# A minibinder against a Cuniculiplasma fibrillarin-like methyltransferase

An arginine projects from a helix of the target, one turn from a pair of phenylalanines, placing a positive charge beside a largely hydrophobic surface. The target is the fibrillarin-like rRNA/tRNA 2'-O-methyltransferase of Cuniculiplasma, and the binder is a helical protein of 94 residues. All structures and binding outcomes described here are computed, and none is measured.

Target sequence: MFPKKFLNQNIRIIKGKIYTASNYRDSVYGERQLKMNGENYRLWDPKRSKLSAAIYNGFSGMPILEDSEILYLGASFGTTVSHISDLSPDGHIFAVEFSPEPFSGLLRLAEKRNNIYPVLSNARNPDRYSFFMERDPEIIYQDISQRDQISILFNNLDCFNHWQHAIFILKATSIDSSMKPSEILNEVTGLLKKRAGIHIISITDISNYHKGHFLLFLENTN

Starting binder: EVEDLPADLLFEIVDEEDEELDEEFEEILKEMEDFIDYHDFTEEELEEIEEKFEAYIENAAEDFDDGDDETTKLRALSFFIYILKYFHRRVNRR

Computed backbone of the complex, before any changes:
Amino acid sequence: MFPKKFLNQNIRIIKGKIYTASNYRDSVYGERQLKMNGENYRLWDPKRSKLSAAIYNGFSGMPILEDSEILYLGASFGTTVSHISDLSPDGHIFAVEFSPEPFSGLLRLAEKRNNIYPVLSNARNPDRYSFFMERDPEIIYQDISQRDQISILFNNLDCFNHWQHAIFILKATSIDSSMKPSEILNEVTGLLKKRAGIHIISITDISNYHKGHFLLFLENTN
Amino acid sequence: EVEDLPADLLFEIVDEEDEELDEEFEEILKEMEDFIDYHDFTEEELEEIEEKFEAYIENAAEDFDDGDDETTKLRALSFFIYILKYFHRRVNRR
């Protein structure tokens, strides 16, 4: 059930589907587009974007504003990054990706979209890209499917210690495929609760779109 | 305006994968230097750019195999994009 109105006014619901209002007309990943009243709307596909999937499954606390400073870890080809770019047209998105092939796609996206800063780097080592940012990001978004995704998150939260919110996409099966995803989620939430300065605002199960995935929405209490 | 030059350079380099990467890397560096020389960066800004270049391009060997010409080219392109967008932010601030 979607809220009647999102805080971010570039999120639109049209005939039960989520769109982002975009200043750009080119498709990013072959998504459907609608033109209405001189504005362009890009379908925000929950099968291609875990953030979209979370909204379909009840995530309502979207922290992204029109001028947000965002660190995005695990950008891949930039599918979700392109929708976040629509949500924060006056903001800045520092999009970190380690793999050369998807990074080439991210570069092409960043060429067209002025608010995306592509960074070819290993998210394990935030010291390698912290100098790009003149101030700490307000929002840290992580979608990395590595076994050590928790330590990657902690390294970045520690390096950019004035973050306000974090959106953590947990791929439970990448941590331990022998455990149930719910058991891994319990262990991860336990680790998060032991860290000073981290509050879990909500947890959204997105497994119906992305097997074994959860979105954890975090707040900095320091 | 300023973003048009990086778009043309980025498109040409990415689509010309037959070319030797060392030559492409040097071409990217030359275009960056020409951009910096043409625009009025302060001494402090030039020092900052040089430090960021060293941290990102020259000292990243521990994270990537130095024999990988593709990653070297991609990092140079992403840094050029950063410089162009940095200039745009600076001009708007002044």

The binder's third helix lies against the target's Arg128, Phe131 and Phe132. Its fourth helix crosses the target's Phe103 and Leu107 and the strand running from Ile116 to Leu120. Every change below is made in the binder, on the best design so far.

## The Arg128 flank and the fourth helix

The first mutant changes aspartate 63 to leucine in the third helix, where the aspartate forms a salt bridge with the target's Arg128 and a hydrogen bond with Asn125. It is likely a far poorer binder than the starting design, and no reliable bound structure emerges. Leucine can make neither interaction, which probably explains the loss.

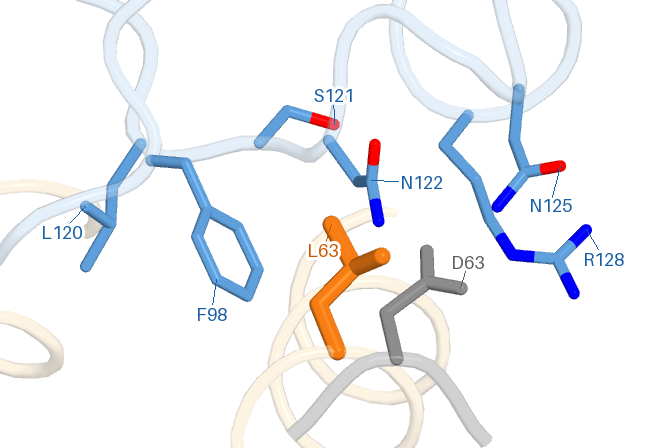
Aspartate 63 to leucine, laid onto the earlier design's pose near the target's Asn125 and Arg128, with the old side chain gray, the new one orange and target residues blue. The close-ups each come from a single predicted structure, whose polar contacts are dashed; the description keeps to bonds found in a majority of the models.

The next mutant changes lysine 85 to asparagine in the fourth helix. The lysine hydrogen bonds to the target backbone at Ala110, Arg113 and Ile116 and rests against Asn114 and Tyr117. The mutant's predicted affinity exceeds that of the starting design, and the change is carried forward. Asn85 gives up those hydrogen bonds but keeps the packing, and its backbone bonds to Tyr117. The binder's Tyr82 leaves Tyr117 to reach Phe94 and the Phe132 backbone, while its Tyr86 meets His92. The shorter side chain may let the helix settle more favorably.

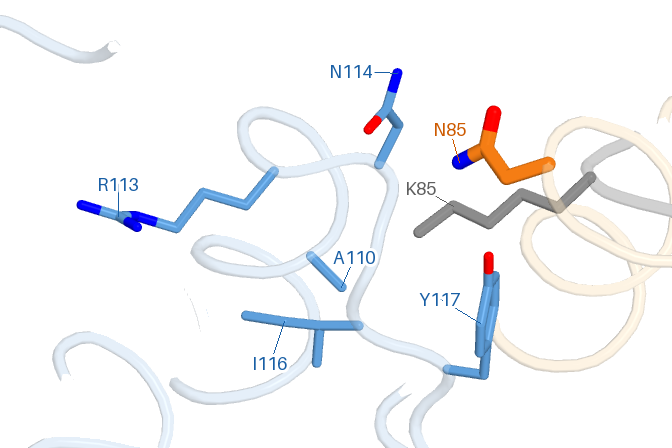
Lysine 85 to asparagine, with the target's Ala110, Arg113, Asn114, Ile116 and Tyr117.

Two changes are then examined together: glutamate 62 to aspartate and serine 78 to threonine. The glutamate pairs with the target's Arg128, and the serine sits against Phe103 and Pro118. Predicted binding is greatly diminished, with no dependable placement of the binder. A shorter acid might fall short of the arginine, or an added methyl group might crowd the serine's niche, but the two effects cannot be separated.

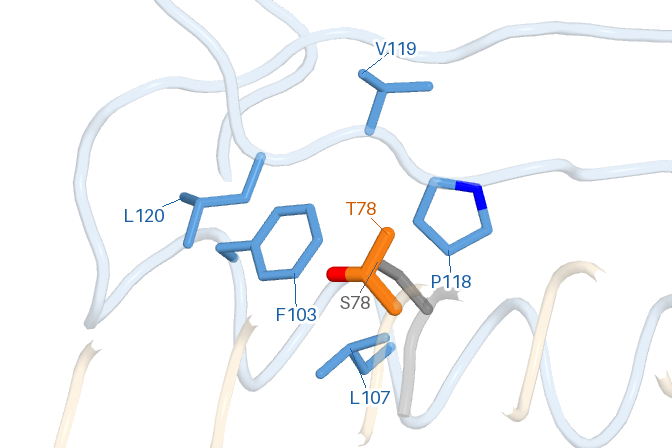
Serine 78 to threonine, with the target's Phe103, Leu107, Pro118 and Leu120.

Changing phenylalanine 79 to lysine removes a ring in the fourth helix that touches the target's Phe132. The modelled interaction is far worse than that of the best design so far, and the complex cannot be placed with confidence. A charged amine is presumably a poor substitute where two aromatic rings exclude water.

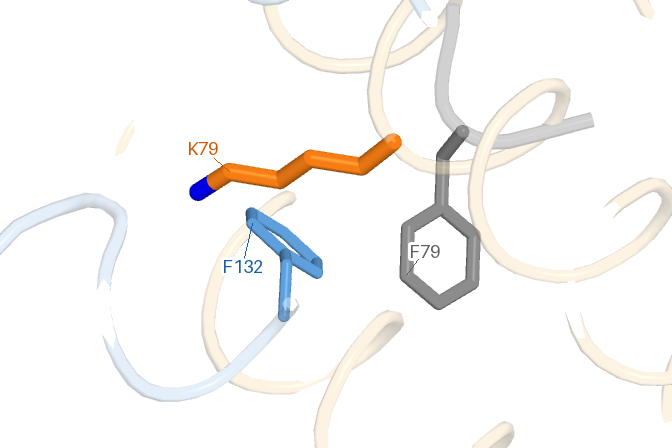
Phenylalanine 79 to lysine, with the target's Phe132.

## The edge around His92 and Glu134

Near the binder's C terminus, changing arginine 90 to lysine alters a side chain that lies against the target's Glu134. The prediction suggests little effect on affinity, and the arginine stays. Lysine keeps the contact, although the backbone bond from the binder's Asn85 disappears. Either long, positive side chain seems acceptable here.

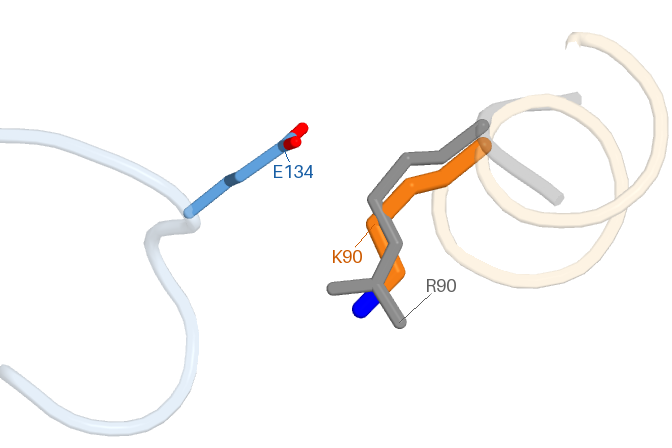
Arginine 90 to lysine, with the target's Glu134.

The next mutant combines asparagine 59 to alanine with tyrosine 86 to isoleucine. The asparagine touches the target's Arg128, while the tyrosine spans His92, Phe94 and Tyr117 and hydrogen bonds to the Glu134 backbone. The pair makes for a much worse predicted binder. Ala59 still touches Arg128, but Ile86 retains only Tyr117. Losing the tyrosine's reach and hydroxyl is a plausible cause, though the alanine may contribute.

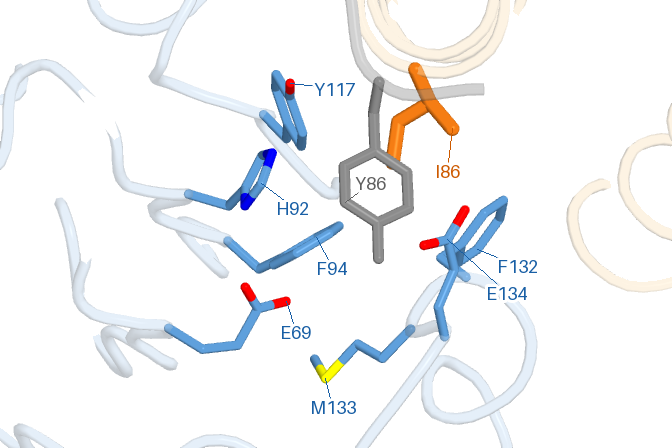
Tyrosine 86 to isoleucine, with the target's His92, Phe94, Tyr117 and Glu134.

Histidine 88 to isoleucine changes a fourth-helix residue that has no persistent contact with the target. This mutant is likely a better binder and becomes the best design so far. Isoleucine makes no lasting contact either, and Asn85 loses its backbone bond, so the contacts do not explain the gain. An effect on the binder's own packing is possible.

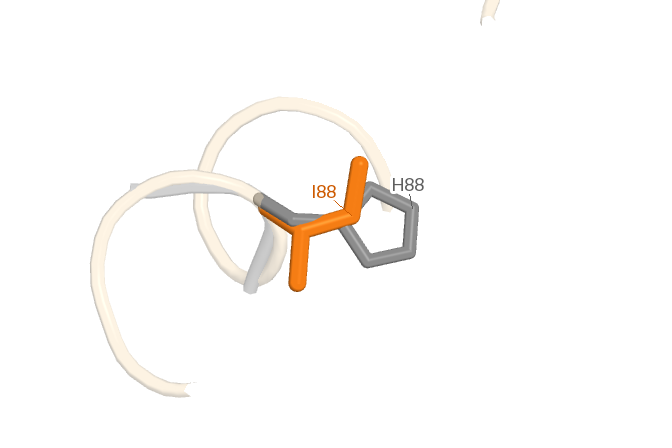
Histidine 88 to isoleucine, with no target residue near enough to draw.

## The surface around Phe98 and Leu120

Phenylalanine 64 to tyrosine, in the loop before the fourth helix, is paired with arginine 75 to leucine within that helix. The phenylalanine touches the target's Phe98 and Leu120, and the arginine lies against Leu120 and bonds to its backbone. The computed affinity surpasses that of the best design so far, and both changes are kept. Tyr64 preserves the ring contacts and adds Pro100 and a hydrogen bond to the Phe98 backbone, while Leu75 still meets Leu120. The new hydrogen bond and the removal of a charge from a hydrophobic surface could each help, but neither change is tested alone.

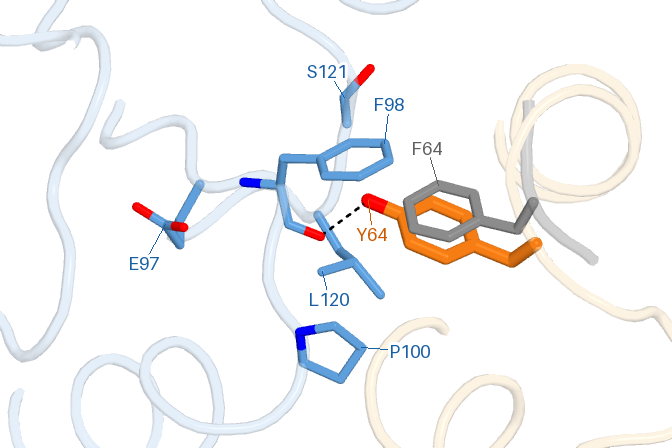
Phenylalanine 64 to tyrosine, with the target's Phe98, Pro100 and Leu120.

Aspartate 63 to leucine is examined again in this background, where the aspartate touches the target's Phe98 as well as pairing with Arg128. Modelled binding is sharply reduced. This time a bound structure is obtained, in which leucine touches only Asn122 and the binder's Glu62 no longer packs against Arg128. Both results at position 63 suggest that a hydrophobic contact cannot replace the salt bridge.

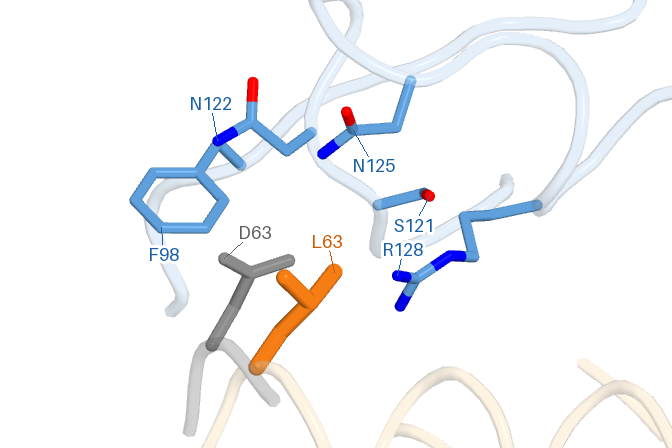
Aspartate 63 to leucine, with the target's Phe98, Asn122, Asn125 and Arg128.

## The second helix and the central face

Glutamate 24 to lysine reverses a charge in the second helix, at a position with no stable target contact. The interaction is predicted to be far worse than that of the best design so far. Lysine also stays clear of the target, and the only new contact joins the binder's Tyr56 to Phe131. The contacts leave this result unexplained, though the binder's fold or overall charge may be involved.

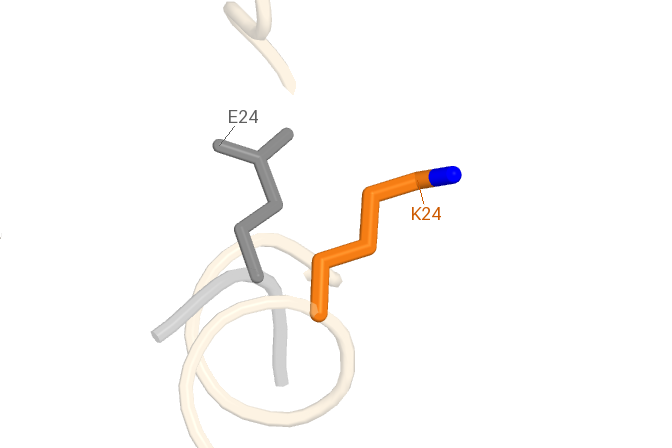
Glutamate 24 to lysine, with no target residue within drawing range.

Serine 78 to phenylalanine places a large ring where the serine meets the target's Phe103 and Pro118. The prediction points to a large loss of affinity and gives no trustworthy bound arrangement. Although the surroundings are hydrophobic, there is probably too little room, an interpretation that also fits the earlier mutant containing threonine.

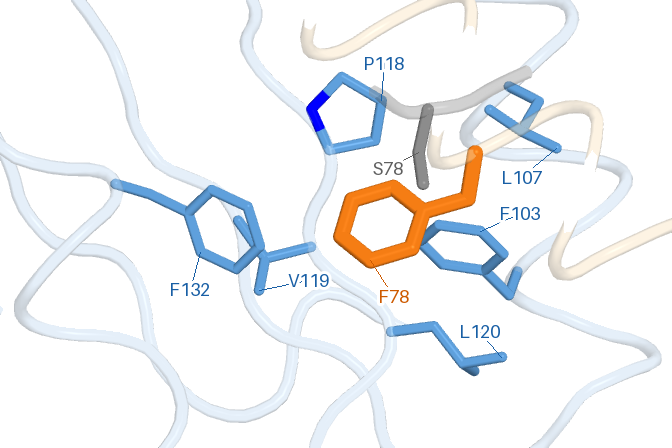
Serine 78 to phenylalanine, with the target's Phe103, Leu107, Pro118 and Phe132.

In the third helix, lysine 52 to arginine replaces a residue that lies on the target's Phe131 and hydrogen bonds to its backbone. This makes for an essentially unchanged binder in the prediction, and lysine is retained. Arginine keeps the packing without the hydrogen bond, and the binder's Arg89 gains a salt bridge to Glu134. The bond may be dispensable, or its loss may be offset.

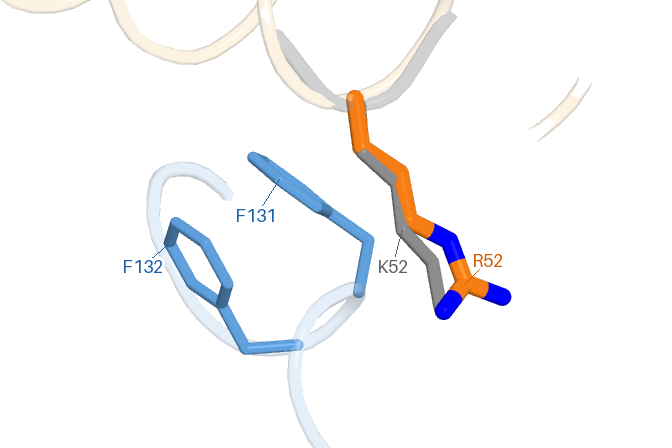
Lysine 52 to arginine, with the target's Phe131 and Phe132.

Glutamate 48 to asparagine is combined with threonine 71 to isoleucine. The glutamate, in the third helix, makes no regular contact, and the threonine, in the fourth, only grazes the target's Pro100 and Leu120. The mutant is likely a poorer binder than the best design so far. Asn48 remains out of contact, while Ile71 packs against both residues. However, the binder's Tyr64 loses Pro100, and its Tyr56 and Tyr82 exchange some partners. The added bulk may displace useful contacts, although the change at 48 could share responsibility.

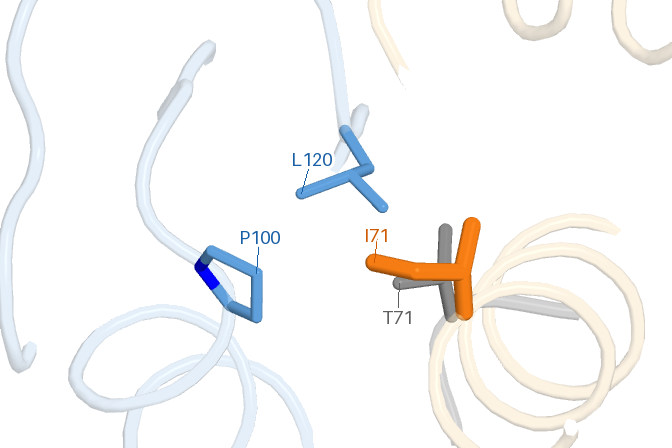
Threonine 71 to isoleucine, with the target's Pro100 and Leu120.

## The binder's C-terminal turns

Tyrosine 86 to isoleucine is now paired with arginine 90 to lysine. The tyrosine contacts the target's His92, Phe94, Tyr117 and Glu134, and the arginine forms a salt bridge with Glu134. Predicted affinity trails that of the best design so far by a wide margin. Neither new residue holds a contact, and the binder's Lys52 and Ala55 lose interactions with Phe131. Because lysine 90 alone was tolerated in an earlier background, and both mutants with Ile86 fare badly, losing the tyrosine is the likelier cause.

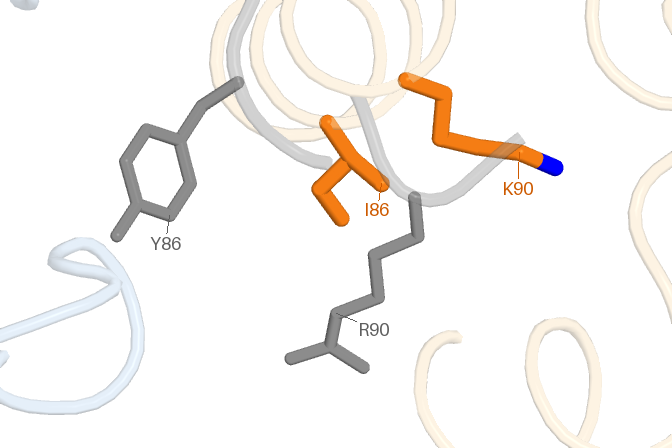
Tyrosine 86 to isoleucine and arginine 90 to lysine, with the old binder laid onto the new pose and no target residue close enough to draw.

Arginine 93 to lysine alters another salt-bridge partner of the target's Glu134. Computed binding is about the same, and the change is not adopted. Lysine makes no sustained contact, which suggests that this peripheral bridge adds little while the binder's Arg90 serves the same glutamate.

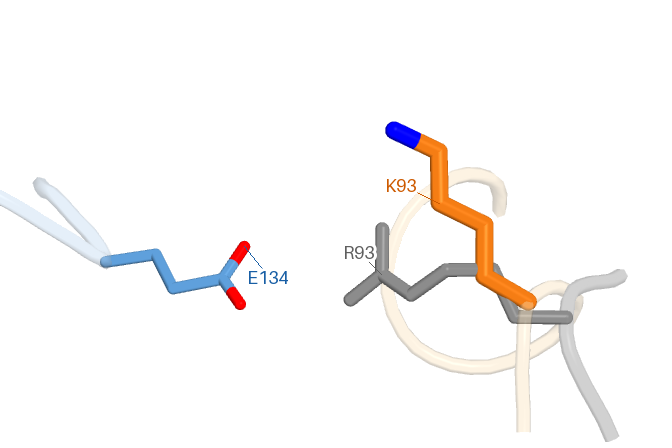
Arginine 93 to lysine, with the target's Glu134.

## The interface as a whole

The best design overall carries four changes: phenylalanine 64 to tyrosine, arginine 75 to leucine, lysine 85 to asparagine and histidine 88 to isoleucine. It is predicted to bind far better than the starting design, with a confidently modelled interface.

Final binder: EVEDLPADLLFEIVDEEDEELDEEFEEILKEMEDFIDYHDFTEEELEEIEEKFEAYIENAAEDYDDGDDETTKLLALSFFIYILNYFIRRVNRR

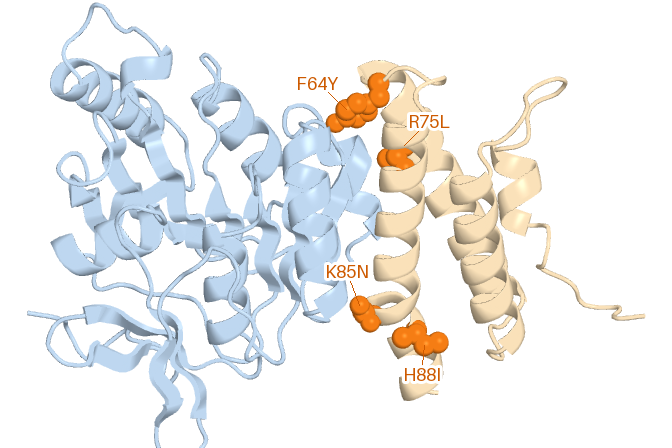
The final complex, with the target pale blue, the binder pale orange and the side chains that differ from the start as orange spheres.

The predictions favor a binder with a close-fitting hydrophobic center and polar anchors around it. In the center, they favor an aromatic ring at binder position 79 against the target's Phe132 and a small residue at 78 against Phe103 and Pro118. The binder's Tyr56, Leu74, Leu77 and Tyr82 complete this surface, although they are never varied. Tyr64 and Leu75 are favored as a pair over the target's Phe98, Pro100 and Leu120.

At the edges, the predictions favor an acid at binder position 63 facing the target's Arg128, asparagine over lysine at 85 and, less certainly, tyrosine at 86 reaching toward His92 and Glu134. Lysine and arginine perform similarly when exchanged singly at 52, 90 and 93. Away from the target, Ile88 and Glu24 are preferred for reasons the contacts do not reveal. The changes to avoid are a hydrophobic replacement at 63, a large side chain at 78, a positive charge at 79 or 24 and, probably, loss of the ring at 86.